Scientist: Our target is a helix-turn-helix protein from Actinomycetes, possibly just one domain of it: MARSQEPSHSPTLRARRLALELTRRREVAGLSRDEVSQRLEWSSSTLFRIETGRSKPQPRSVRELLDLYGVTGAEKDGLIQLARDARKPGWWHSFRDVLPNPYEVYIGLEAGAATIRTFEPIMVPGLLQTADYARAMIRGGPQEMDPDEIERRVQVRMARQEILGRADRPRLWAVMDEAALHRRVGGDEIMRGQLHHLVETAERGRTTIQVVSFGAGAHAGTTGPFVILDFPEPTDPDVVYLETIPEGLYLDGAKDVSSFMLAFDRLRAAALHPDDSVALIQRVADATK

The starting minibinder is: QEYKVYDDQQLRYIAMPHFAHVENPDSAADREQVVQHAADEYKLSPASKERVRELFEELYAAR

Computed backbone of the complex, before any changes:
């Protein structure tokens, strides 16, 4: 399953961009959400979901908004085209039955990212997992699943990784706690294969992998795993994703992003140098028999 | 109706981005509308919704 969607062409990223632009245009026009909803005879929640990126408006609805806001010409045409592009299905569309909504949104944002910074305290980051490791992790998760659902979720995990093979691939910077190397997910053979995969990936030079060793003691990641995404266009705001129970959480306010960026910077400063990290991973792989 | 359970720090992470979507922060009605949107999106229990409402008041006061 080849995904060919460029970062700047992610439908999820385009929907987010459209939401920001429509909000700005309404504010410039001096109209409240209630005034717009009343004039267009929309439900009170419809415009909110459009402006927050939670729904993808049809181009006709965008035209109605832009006409009301007084936007004309090439600017109007460009925003209507953005609405069309935002509605194109991503590769994950065929997996919607196994994708909770927050995770589906994450996958769409991930597909459009320029840089992915990830911290994982107890497992290998999903973008770096082998299929066998992913299967073992999913099977061991909190929900009972039949074998077909497990395999579909593995397929999603593997399809996500195709972004790393594109010409415009994102930079991936992964920091792991050393604990993640020692949990024998799937048993010794599967875990050894996973550790070898990390070494091979790091040696290709396209992904930075660092490990915070046990010897470093307490570190800035004690609150749990997180991901920071940034995007090719500077006007697309950075976002933090927290993968947690019961639901993944999104933070995109400047203060929150800055706090997590600082935490990530402190984590990579506490981590072993990339070369030493790879050497540690190799040693653990050699000891896994 | 099935509610999801969040700890207080998670509720803060829900409240802060949602508060940014409040159109007129001086309007209690506008704040409550967005509290309701957050509760719907994250399936908040009535107690968690009330906690988000309290966090909105803190964010409003800190302006």

Where does it sit?

Colleague: Across a helical patch bearing target F48 and R54, and the strands and loop from L242 to L251, with R26 and R33 also in reach. The structures and binding effects here are all computed, not measured.

Scientist: I'm deciding whether to order the binder variant Y13→L. Does it bind better or worse than the start?

Colleague: Worse; predicted binding drops. Y13, in the first helix, rests against target L242, L251 and F260. Leucine probably fills that hydrophobic patch less well, though the variant's placement is uncertain.

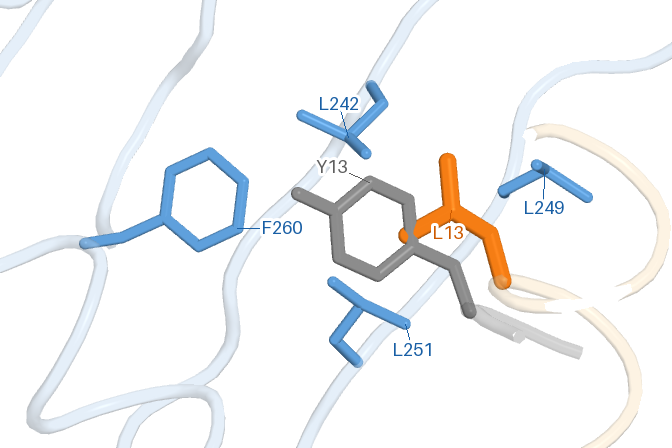
Y13→L, with the old side chain gray, the new one orange, and target L242, L249, L251 and F260 blue. In every panel, a dashed line is a polar contact in that particular model; the description keeps to bonds found in a majority of the models.

Scientist: Sort Q10→M into a bin: stronger, weaker or no change.

Colleague: Much weaker, as predicted. Q10, also in the first helix, hydrogen-bonds to target T244 and the I245 backbone, and touches L249. Methionine cannot replace those bonds, which may be why no reliable binding arrangement emerges.

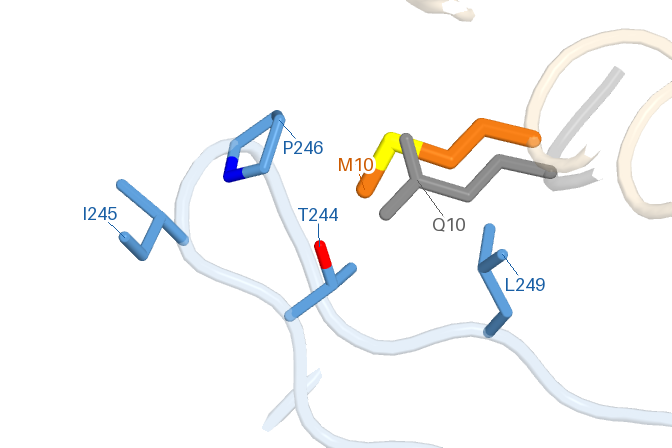
Q10→M beside target T244, I245, P246 and L249.

Scientist: Quick check on Y42→V: gain, loss or wash?

Colleague: A large predicted loss. Y42, in the second helix, lies against target E247 and L249. Valine's contacts are unresolved, but it is probably too short to substitute.

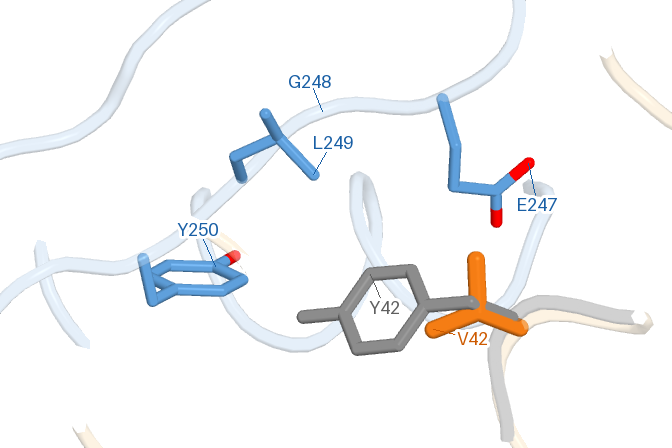
Y42→V overlaid on the earlier design's pose, with target E247, G248, L249 and Y250.

Scientist: Tell me whether M16→I leaves binding better or worse.

Colleague: Neither; predicted binding is about equal. Either residue only grazes target D256 from the first helix, so little seems at stake. The start remains the working design.

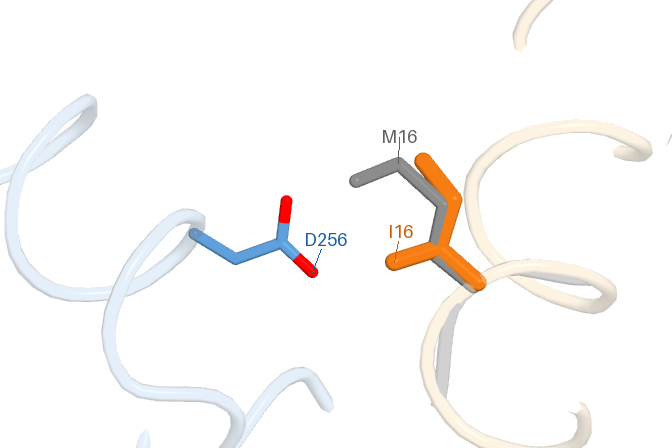
M16→I beside target D256.

Scientist: Is complex formation favoured or disfavoured by E41→H?

Colleague: Strongly disfavoured in the prediction. E41, in the second helix, leans on target R54 and forms a salt bridge with it. Mostly neutral histidine would likely forfeit that attraction, and the variant cannot be placed reliably.

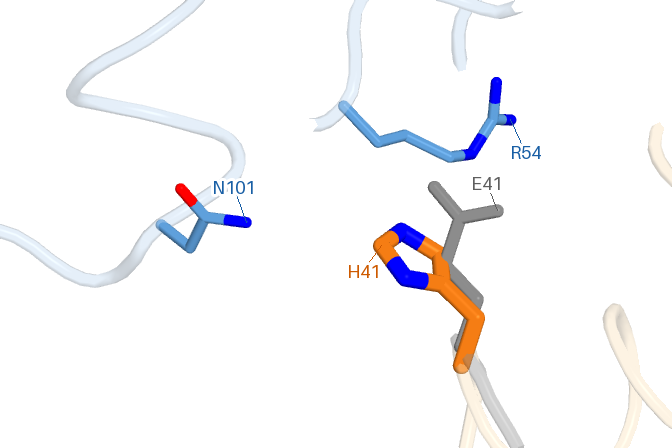
E41→H overlaid on the earlier design's pose, with target R54 and N101.

Scientist: Would K4→G hurt how the binder sticks?

Colleague: Yes, it's predicted to hurt. This loop lysine touches target P246 and pairs with E247. The variant's position is unclear, but glycine has no side chain for either job and may loosen the loop.

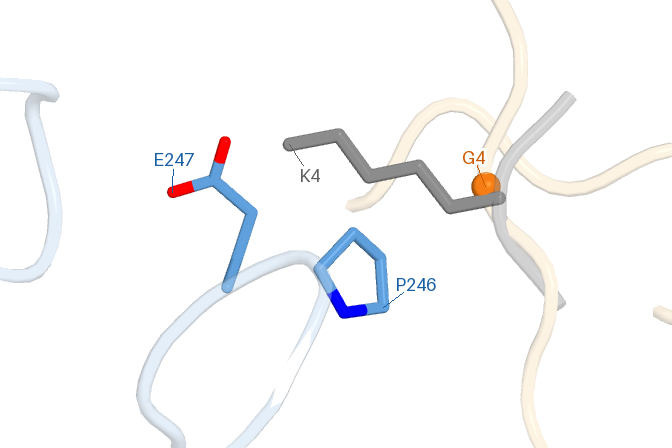
K4→G beside target P246 and E247.

Scientist: If I order H18→F, should I expect better or worse binding?

Colleague: Better; predicted binding improves. H18, in the first helix, hydrogen-bonds to target R54. Phenylalanine instead lies against both R54 and F48, suggesting that a nonpolar ring between them is worth more than that bond. F18 joins the working design.

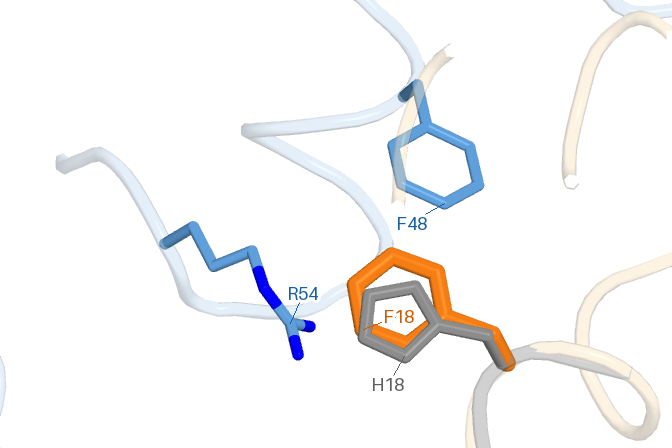
H18→F beside target F48 and R54.

Scientist: Which bin for V34→W: stronger, weaker or unchanged?

Colleague: A far weaker binder, by prediction. Binder V34, in the second helix, already meets target F48. Tryptophan may overcrowd that spot, although there is no dependable structure to confirm it.

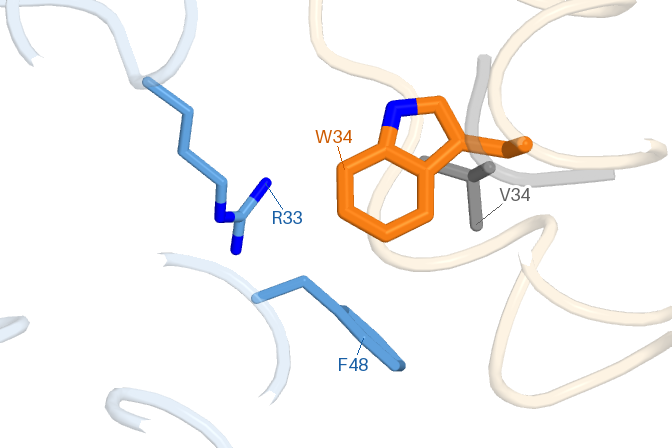
V34→W beside target R33 and F48.

Scientist: Is E23→Q a gain, loss or wash?

Colleague: A predicted loss. E23, in a binder loop, forms a salt bridge with target R26, touches S32 and R33, and hydrogen-bonds to the R33 backbone. Glutamine keeps the backbone bond but offers R26 only a hydrogen bond, so the charge probably matters. Binder D30 also comes near the similarly charged target D34.

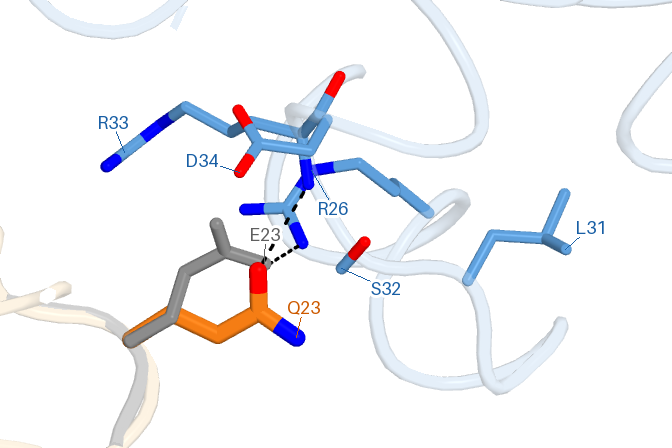
E23→Q beside target R26, S32, R33 and D34.

Scientist: Does E23→S leave binding better or worse than the working design?

Colleague: Worse, as modelled. Serine only brushes target R26 and R33, losing both salt bridge and backbone bond, presumably because it is short and neutral. Binder D30 again approaches target D34.

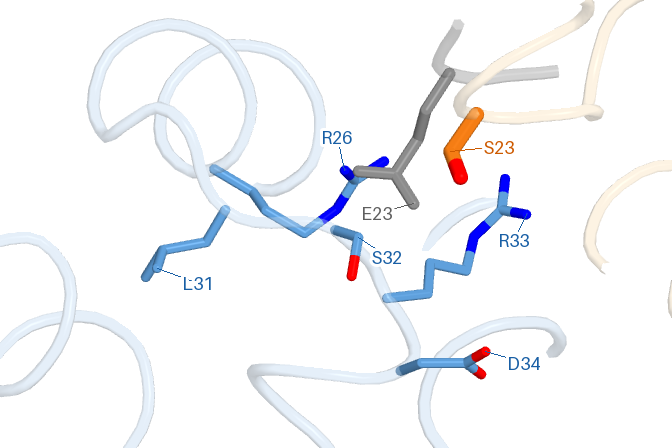
E23→S beside target R26, S32, R33 and D34.

Scientist: Does E23→D favour or disfavour the complex?

Colleague: It's predicted to favour it. Aspartate keeps the salt bridge to target R26 and the R33 backbone bond, despite lying near the negative target E27, with binder D30 again close to target D34. A shorter acid may cost less to hold still, but the contacts don't explain the gain. D23 is carried forward.

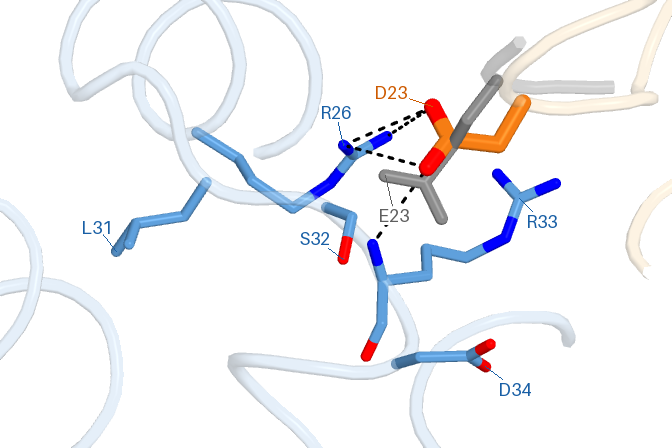
E23→D beside target R26, S32, R33 and D34.

Scientist: Would Y42→N hurt binding?

Colleague: Yes, it's predicted to hurt badly. In the working design, Y42 rests on target I245 and L249 and hydrogen-bonds to the G248 backbone. With asparagine, no clear arrangement emerges. Taken with the valine trial, this suggests the position needs the ring's size and reach.

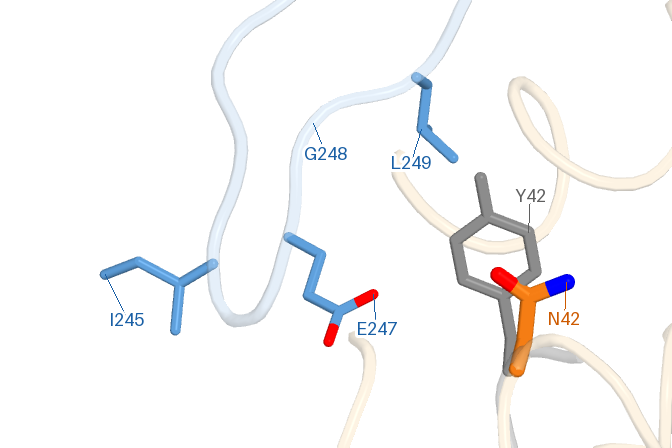
Y42→N beside target I245, E247, G248 and L249.

Scientist: I'm considering ordering P17→S. Better or worse?

Colleague: Far better; predicted binding rises sharply. P17, in the first helix, touches target L249 and L251. Serine keeps the L249 contact and hydrogen-bonds to the strand backbone at target Y250. Binder Y13 also gains contact with target I245, and binder H21 a hydrogen bond to target D252. The new bonds probably help, and removing proline may relax the helix. S17 is kept.

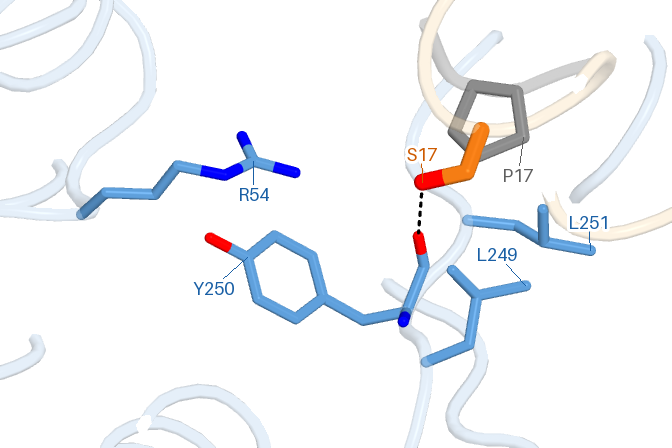
P17→S beside target R54, L249, Y250 and L251.

Scientist: Sort F18→D: stronger, weaker or no change?

Colleague: Much weaker in the prediction. Aspartate trades the ring's packing against target F48 and R54 for a salt bridge to R54, while binder E41 loses its own. Binder Y6 and Y13 lose packing against target E247 and I245, respectively, though binder H37 gains target S44. Moving a salt bridge apparently cannot repay losing the ring.

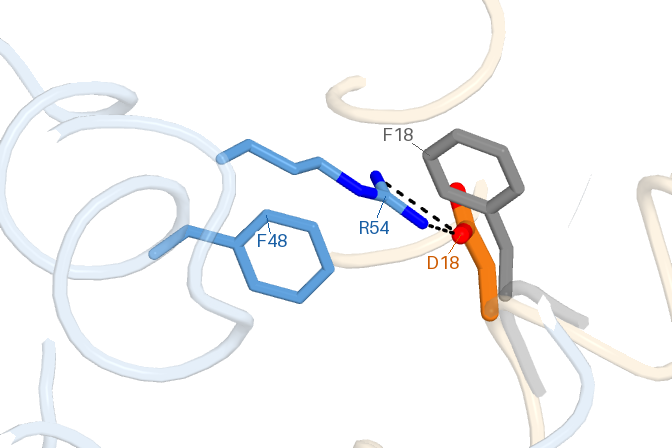
F18→D beside target F48 and R54.

Scientist: And F18→I: gain, loss or wash?

Colleague: A large computed loss. Isoleucine makes no lasting contact with the target. Binder Y13 and Y42 both slip off target I245, and binder Y6 stops packing against target E247. Hydrophobicity alone seems insufficient without the ring's shape and reach.

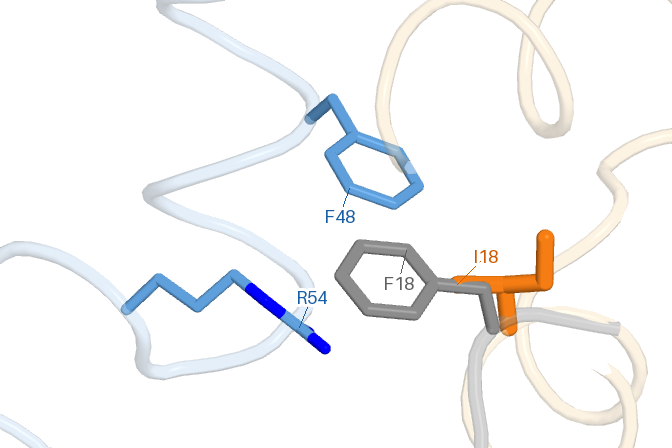
F18→I beside target F48 and R54.

Scientist: Is complex formation favoured or disfavoured by H37→W?

Colleague: Heavily disfavoured, as modelled. H37, in the second helix, meets target S45 and F48; tryptophan keeps both and adds S44. However, binder Y6 exchanges its hydrogen bond and packing with target E247 for contact with P246, and binder Y13 loses target I245. The extra bulk may shift the whole binder.

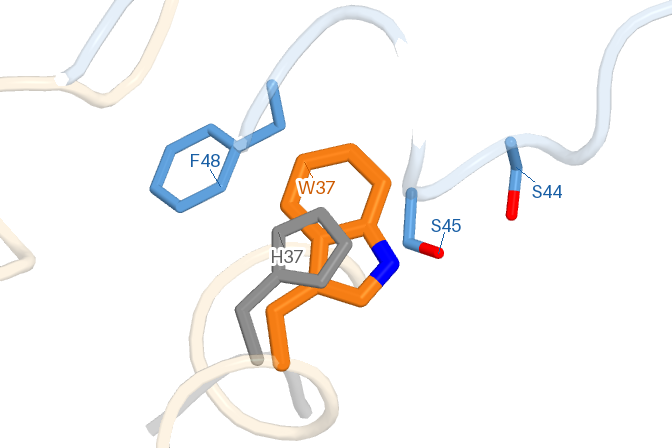
H37→W beside target S44, S45 and F48.

Scientist: Which design comes out best overall?

Colleague: The one carrying P17→S/H18→F/E23→D, predicted to bind far better than the start, with a confidently modelled interface: QEYKVYDDQQLRYIAMSFFAHVDNPDSAADREQVVQHAADEYKLSPASKERVRELFEELYAAR

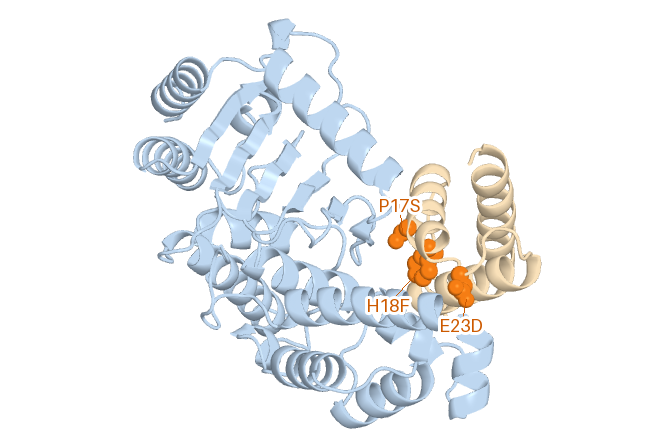
The final complex, with the target pale blue, the binder pale orange and the side chains from P17→S/H18→F/E23→D as orange spheres.

Scientist: So what does this target want from a binder?

Colleague: Around the target's strands and their loop, the predictions favour large aromatics at binder Y13 and Y42, plus polar side chains that bond to the target backbone, Q10 and S17. Around target F48, they favour a nonpolar ring at binder F18 and modestly sized neighbours at V34 and H37. They also favour opposite charges: binder K4 for target E247, binder E41 for target R54, and the short acid at binder D23 for target R26.

They argue against shrinking those aromatics, removing those charges, making Q10 nonpolar, or putting tryptophan at binder positions 34 or 37. A new local contact is a poor bargain when the rest of the interface loses its fit.